A nanobody against a cyanobacterial four-helix bundle

One glutamate stands out at this site, held by hydrogen bonds from the serines of the starting nanobody's CDR2 loop. It belongs to the target, a four-helix bundle protein from Cyanophyceae, shown here as what may be a single domain. All structures and outcomes are computed, so read every effect on binding as a prediction.

Target sequence: MRSGTSIGANVEEAQNAESKPDFIHKMSISLKEARETNYWLKILIATEKQLEPRLVPLLNESNELISILHAIIKNSKAKN

Starting nanobody: QVQLQQSGGGLVQAGGSLRLSCAASGRTSSLGVVGWFRQAPGKEREFVGGITRSGSIATYADSVRGRFTISRDDAKATVYLQMNSLKPEDTAVYYCATLLGYGPYPFDGDNAIWGQGTQVTVSS

Numbering runs sequentially along each chain, without an antibody scheme. The glutamate is the target's E61, and its helix continues through E64, L65, S67, I68 and I72, meeting the nanobody's loops and framework along the way. Every edit is to the nanobody, and each round is compared with the incumbent, the best design so far.

Round 1. S56R, in CDR2, ranks lower than the starting design. Arginine replaces serine's hydrogen bond to the target's E61 with a salt bridge, while the nanobody's F107 loses touch with target S67. The charges are complementary, but that alone brings no gain here.

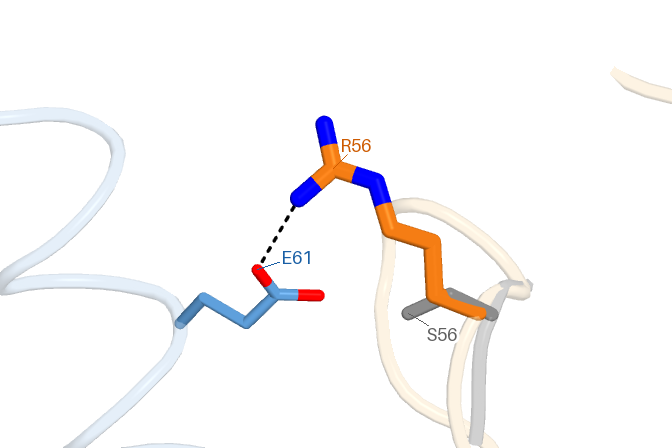
S56R beside target E61, with the old side chain gray, the new one orange and target residues blue. Only one of the repeated predictions is pictured each time, with dashes for its possible hydrogen bonds; a bond that most other predictions lack is treated as absent in the text.

Round 2. V33T/S54V ranks far lower. In CDR1, threonine adds a hydrogen bond to the target's E64, which valine only rested against. In CDR2, V54 touches target E61 and E64 but cannot keep serine's hydrogen bond to E61, and the nanobody's S56 loses its bond too. Leaving that carboxylate without its partners may be costly, though neither edit is tested alone.

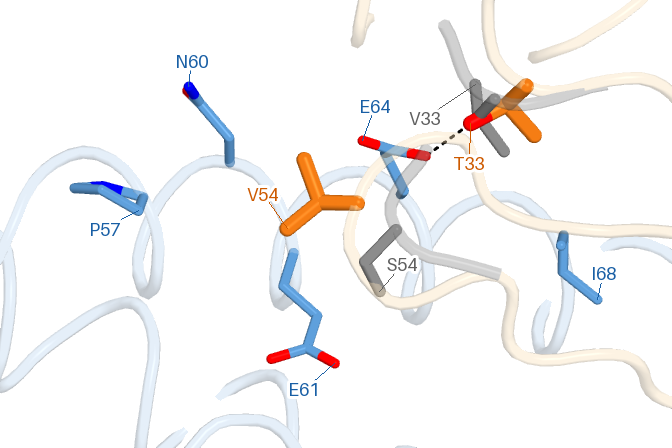
V33T/S54V with target E61, E64 and I68.

Round 3. G50D/D108E falls far below the incumbent, and the model cannot place the nanobody reliably. G50 in CDR2 had grazed the target's I68, and D108 in CDR3 had paired with target K74. Forcing a charge against isoleucine is a plausible problem, but the longer acid at 108 could also contribute.

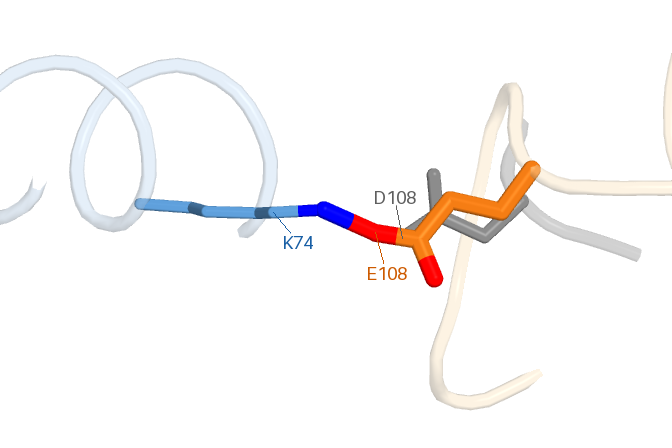
D108E near target K74.

Round 4. V33S/I57V also ranks far lower, with no dependable binding arrangement. Both edits trim nonpolar side chains: V33 had lain against the target's E64, and I57 in CDR2 against target G8, V11 and L65. This round cannot separate their effects.

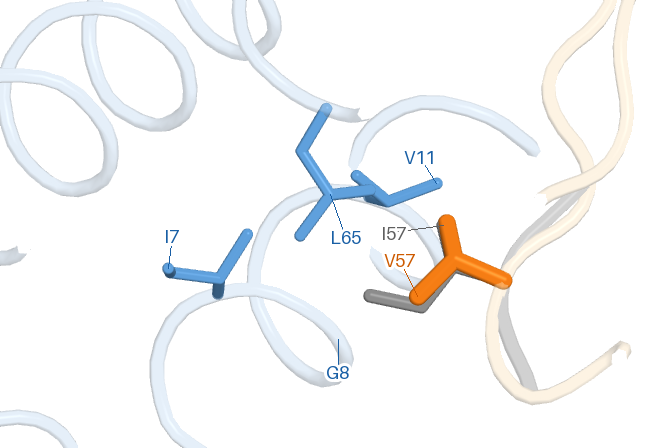
I57V near target G8, V11 and L65.

Round 5. I57V alone ranks about level with the incumbent, which stays. The shorter valine gives up the target's G8 but still reaches V11 and L65. The previous drop therefore seems to involve V33S, alone or in combination.

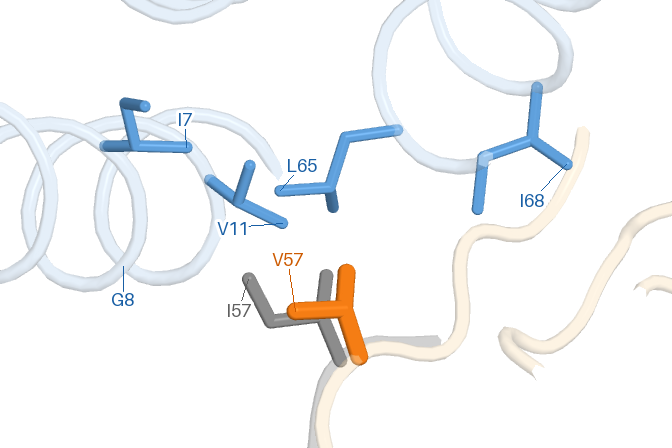
I57V among target G8, V11, L65 and I68.

Round 6. With S56A/F107Y, the design ranks far lower and has no trustworthy pose. Alanine removes the hydroxyl that bonded to the target's E61, while tyrosine adds one to the CDR3 ring that lay against target S67. Either change could be responsible.

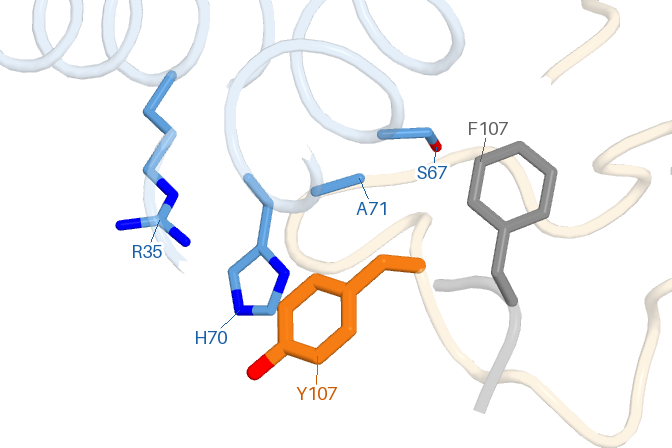
F107Y, laid onto the earlier design's pose, near target S67, H70 and A71.

Round 7. T59N, in CDR2, ranks far lower. Threonine touched the target's M27, whereas asparagine sits against V11 and I72. The nanobody's T52 also leaves target L65, and its D108 loses the salt bridge to K74. A polar amide probably suits this greasy patch poorly.

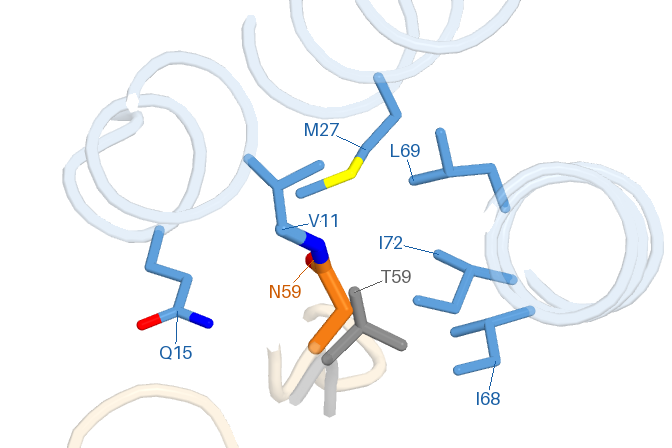
T59N among target V11, M27 and I72.

Round 8. S56R/D108T leaves the ranking about unchanged and is not kept. R56 again pairs with the target's E61, while T108 gives up the salt bridge to target K74 and finds no lasting partner. Since S56R alone ranked lower, D108T appears to offset it, for reasons the contacts leave unclear.

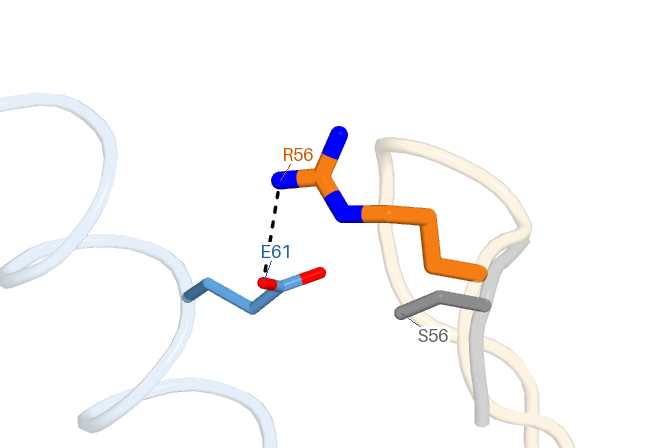
S56R next to target E61.

Round 9. T59I roughly ties with the incumbent. Isoleucine keeps threonine's contact with the target's M27 and extends to V11, I68, L69 and I72. Meanwhile the nanobody's I57 slips off target G8 and V11, and its F107 off S67. These losses may cancel the better hydrophobic fit, and the starting design remains.

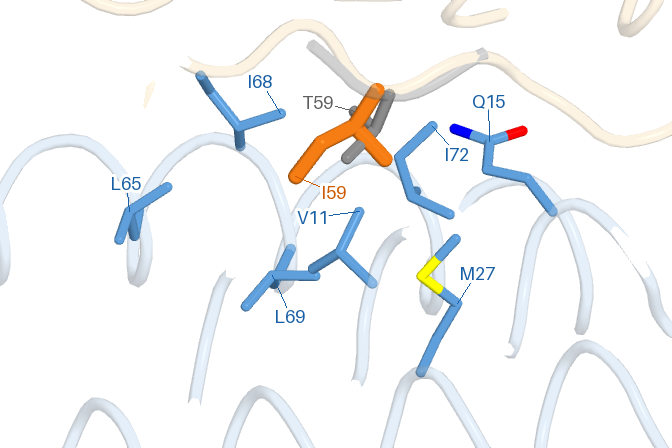
T59I with target V11, M27, I68, L69 and I72.

Round 10. V33S/T52I/S56R/I57V ranks lower. S33 hydrogen-bonds to the target's E64, and I52 in CDR2 extends threonine's contact with L65 to E61 and E64. V57 no longer reaches target G8. R56 forms no stable contact and the nanobody's S54 releases E61, so the glutamate again loses its polar partners, a possible cause of the drop.

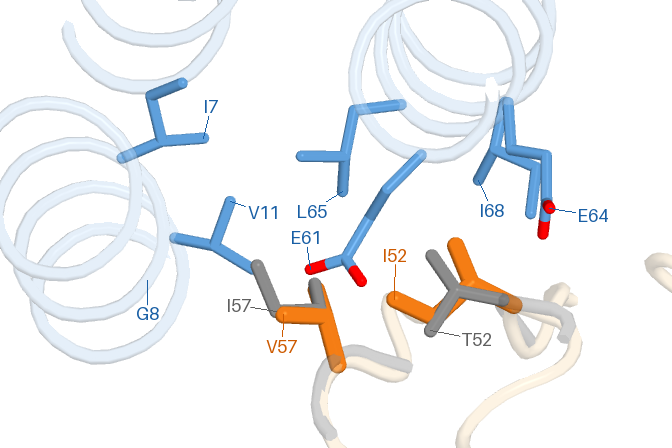
T52I and I57V near target V11, E61, E64 and L65.

Round 11. F107W ranks higher and becomes the incumbent. Tryptophan lies against the target's S67 as phenylalanine did, and adds a hydrogen bond to its backbone. A broad ring carrying an NH donor likely suits this stretch of helix. The gain comes despite losing the salt bridge between framework E46 and target K79.

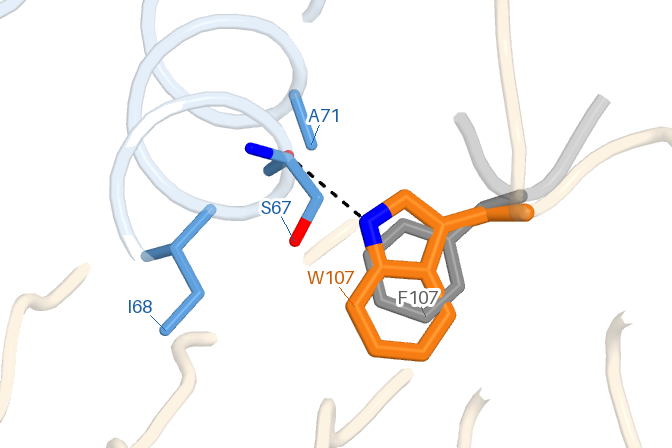
F107W beside target S67, I68 and A71.

Round 12. W107H drops the design far lower, and its position on the target becomes uncertain. Histidine can also donate a hydrogen bond, but it is smaller and more polar than either tryptophan or phenylalanine. The surface around the target's S67 seems to need a substantial nonpolar ring as well.

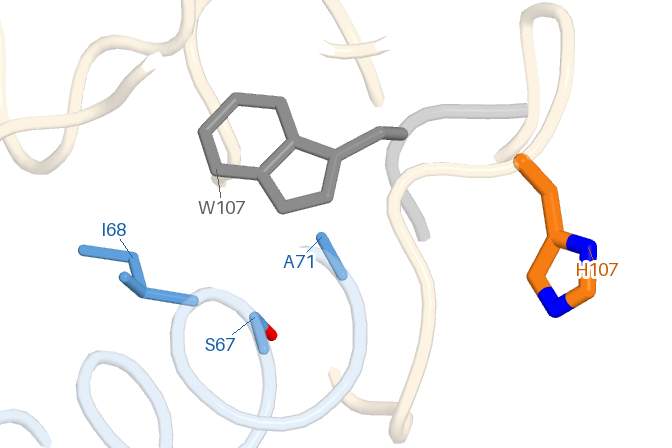
W107H near target S67, I68 and A71.

Round 13. S56R/T59I ranks higher, and both edits are carried forward. R56 turns the hydrogen bond with the target's E61 into a salt bridge. T59 had by now reached target V11, M27 and I72, and isoleucine adds I68 and L69. Neither edit helped the starting design alone, so the benefit may depend on their pairing, on W107, or on both.

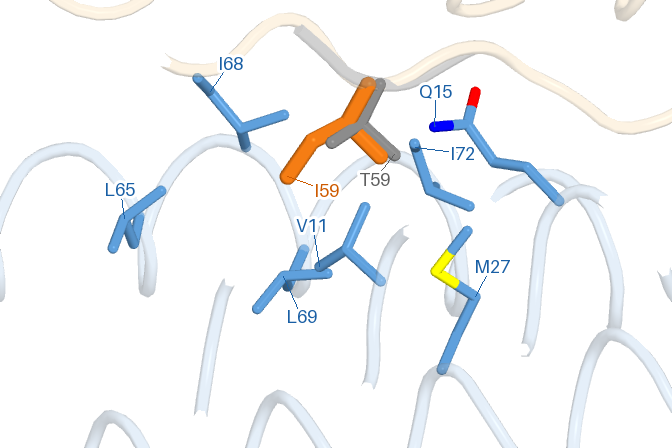
T59I against target V11, M27, I68, L69 and I72.

Round 14. D110G, in CDR3, makes little difference to the ranking and is set aside. Neither aspartate nor glycine holds onto the target. A backbone hydrogen bond appears between the nanobody's A58 and target Q15, without evident benefit.

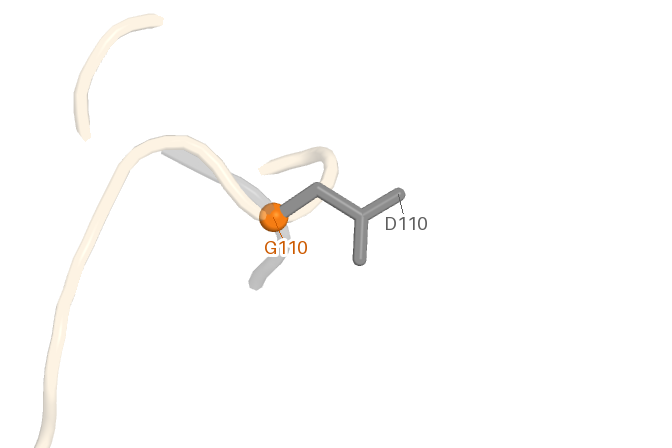
D110G, with no target residue close enough to draw.

Round 15. T52I/L100R/Y102S/D110G ranks higher and takes over as incumbent. I52 adds the target's E61 and E64 to the existing L65 contact. In CDR3, S102 exchanges tyrosine's packing against target N63 and E64 for a backbone hydrogen bond to N63. The nanobody's P104 now meets target N63 and I66, and the backbone of its Y105 bonds to S67. Positions 100 and 110 make no persistent contact before or after. The loop may be better seated, but no single edit can claim the gain.

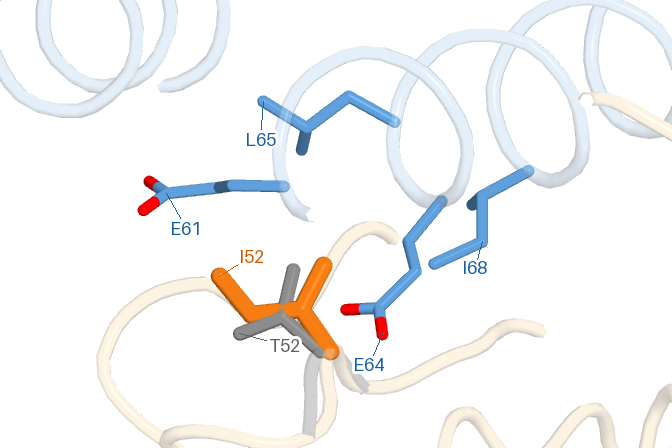
T52I with target E61, E64, L65 and I68.

Round 16. I57L/Y105Q ranks about the same, so the incumbent holds. Leucine touches the target's V11 in place of L65, trading one nonpolar neighbor for another. Q105 preserves the bond to target S67, as expected of a bond made through the backbone, although the nanobody's S102 loses its bond to N63.

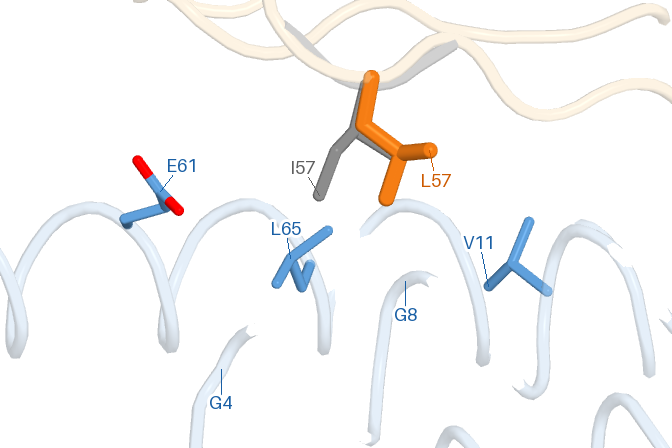
I57L near target V11 and L65.

Round 17. L99Q/Y105N, both in CDR3, also comes out level and is not adopted. L99 only brushed the target's S67, and glutamine makes no lasting contact. N105 retains the backbone bond to S67, again suggesting that this side chain matters little.

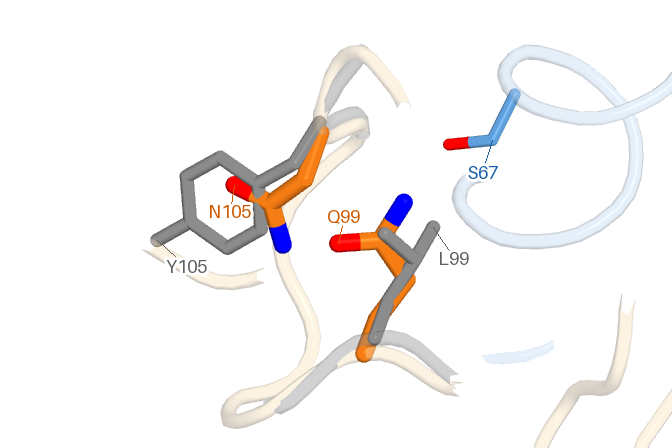
L99Q/Y105N near target S67.

Round 18. A58L, in CDR2, ranks lower. Alanine had skimmed the target's V11 and Q15, and L58 makes a backbone hydrogen bond to Q15. However, the nanobody's F47 loses target I68, its I52 loses L65 and its I59 loses M27. The added bulk may shift the nanobody enough to loosen its hydrophobic packing.

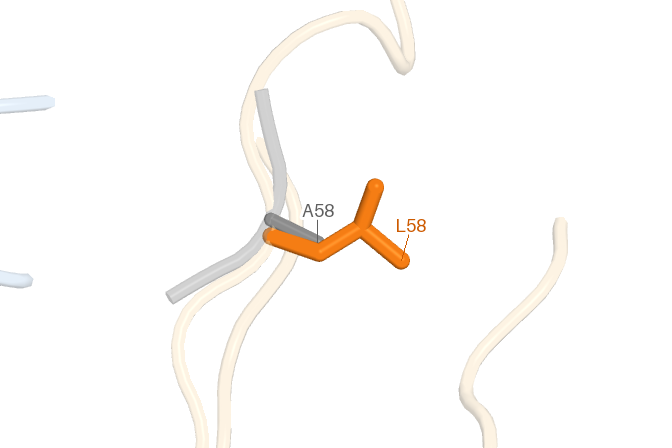
A58L, with no target residue near enough to be shown.

The best design is the one from round 15, carrying T52I/S56R/T59I/L100R/Y102S/F107W/D110G. It ranks far higher than the start, and its predicted interface is confident.

Final nanobody: QVQLQQSGGGLVQAGGSLRLSCAASGRTSSLGVVGWFRQAPGKEREFVGGIIRSGRIAIYADSVRGRFTISRDDAKATVYLQMNSLKPEDTAVYYCATLRGSGPYPWDGGNAIWGQGTQVTVSS

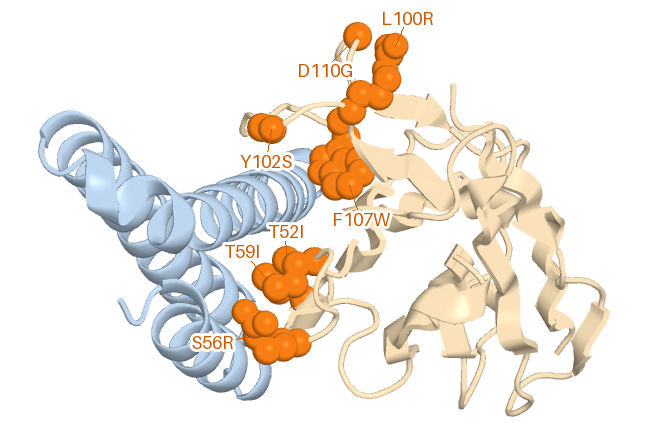
The final complex, with the target pale blue, the nanobody pale orange and the side chains that differ from the start as orange spheres.

The predictions favor a binder that covers the target's hydrophobic patch with nonpolar side chains. In this nanobody, I59 spans target V11, M27, I68, L69 and I72, framework F47 covers I68, A71, I72 and N75, and I52 and I57 meet L65. Position 57 accepts valine or leucine in the settings tried. The clearest single gain is tryptophan at 107, which supplies both a broad ring and a hydrogen bond at target S67.

Around that core, the predictions favor a polar partner for target E61, here R56, although arginine helps only in combination. The nanobody's backbone at 53, 102 and 105 bonds to target E64, N63 and S67, respectively, and its framework R65 holds the target backbone at Q15 and A17. Its D108 pairs with target K74, a bridge that proves dispensable in one setting.

The predictions argue against asparagine at nanobody position 59, histidine at 107 and leucine at 58. Less certainly, because the edits came in groups, they discourage an acid at 50, a polar residue at 33 and leaving target E61 unpaired. Judge any new contact together with those it displaces.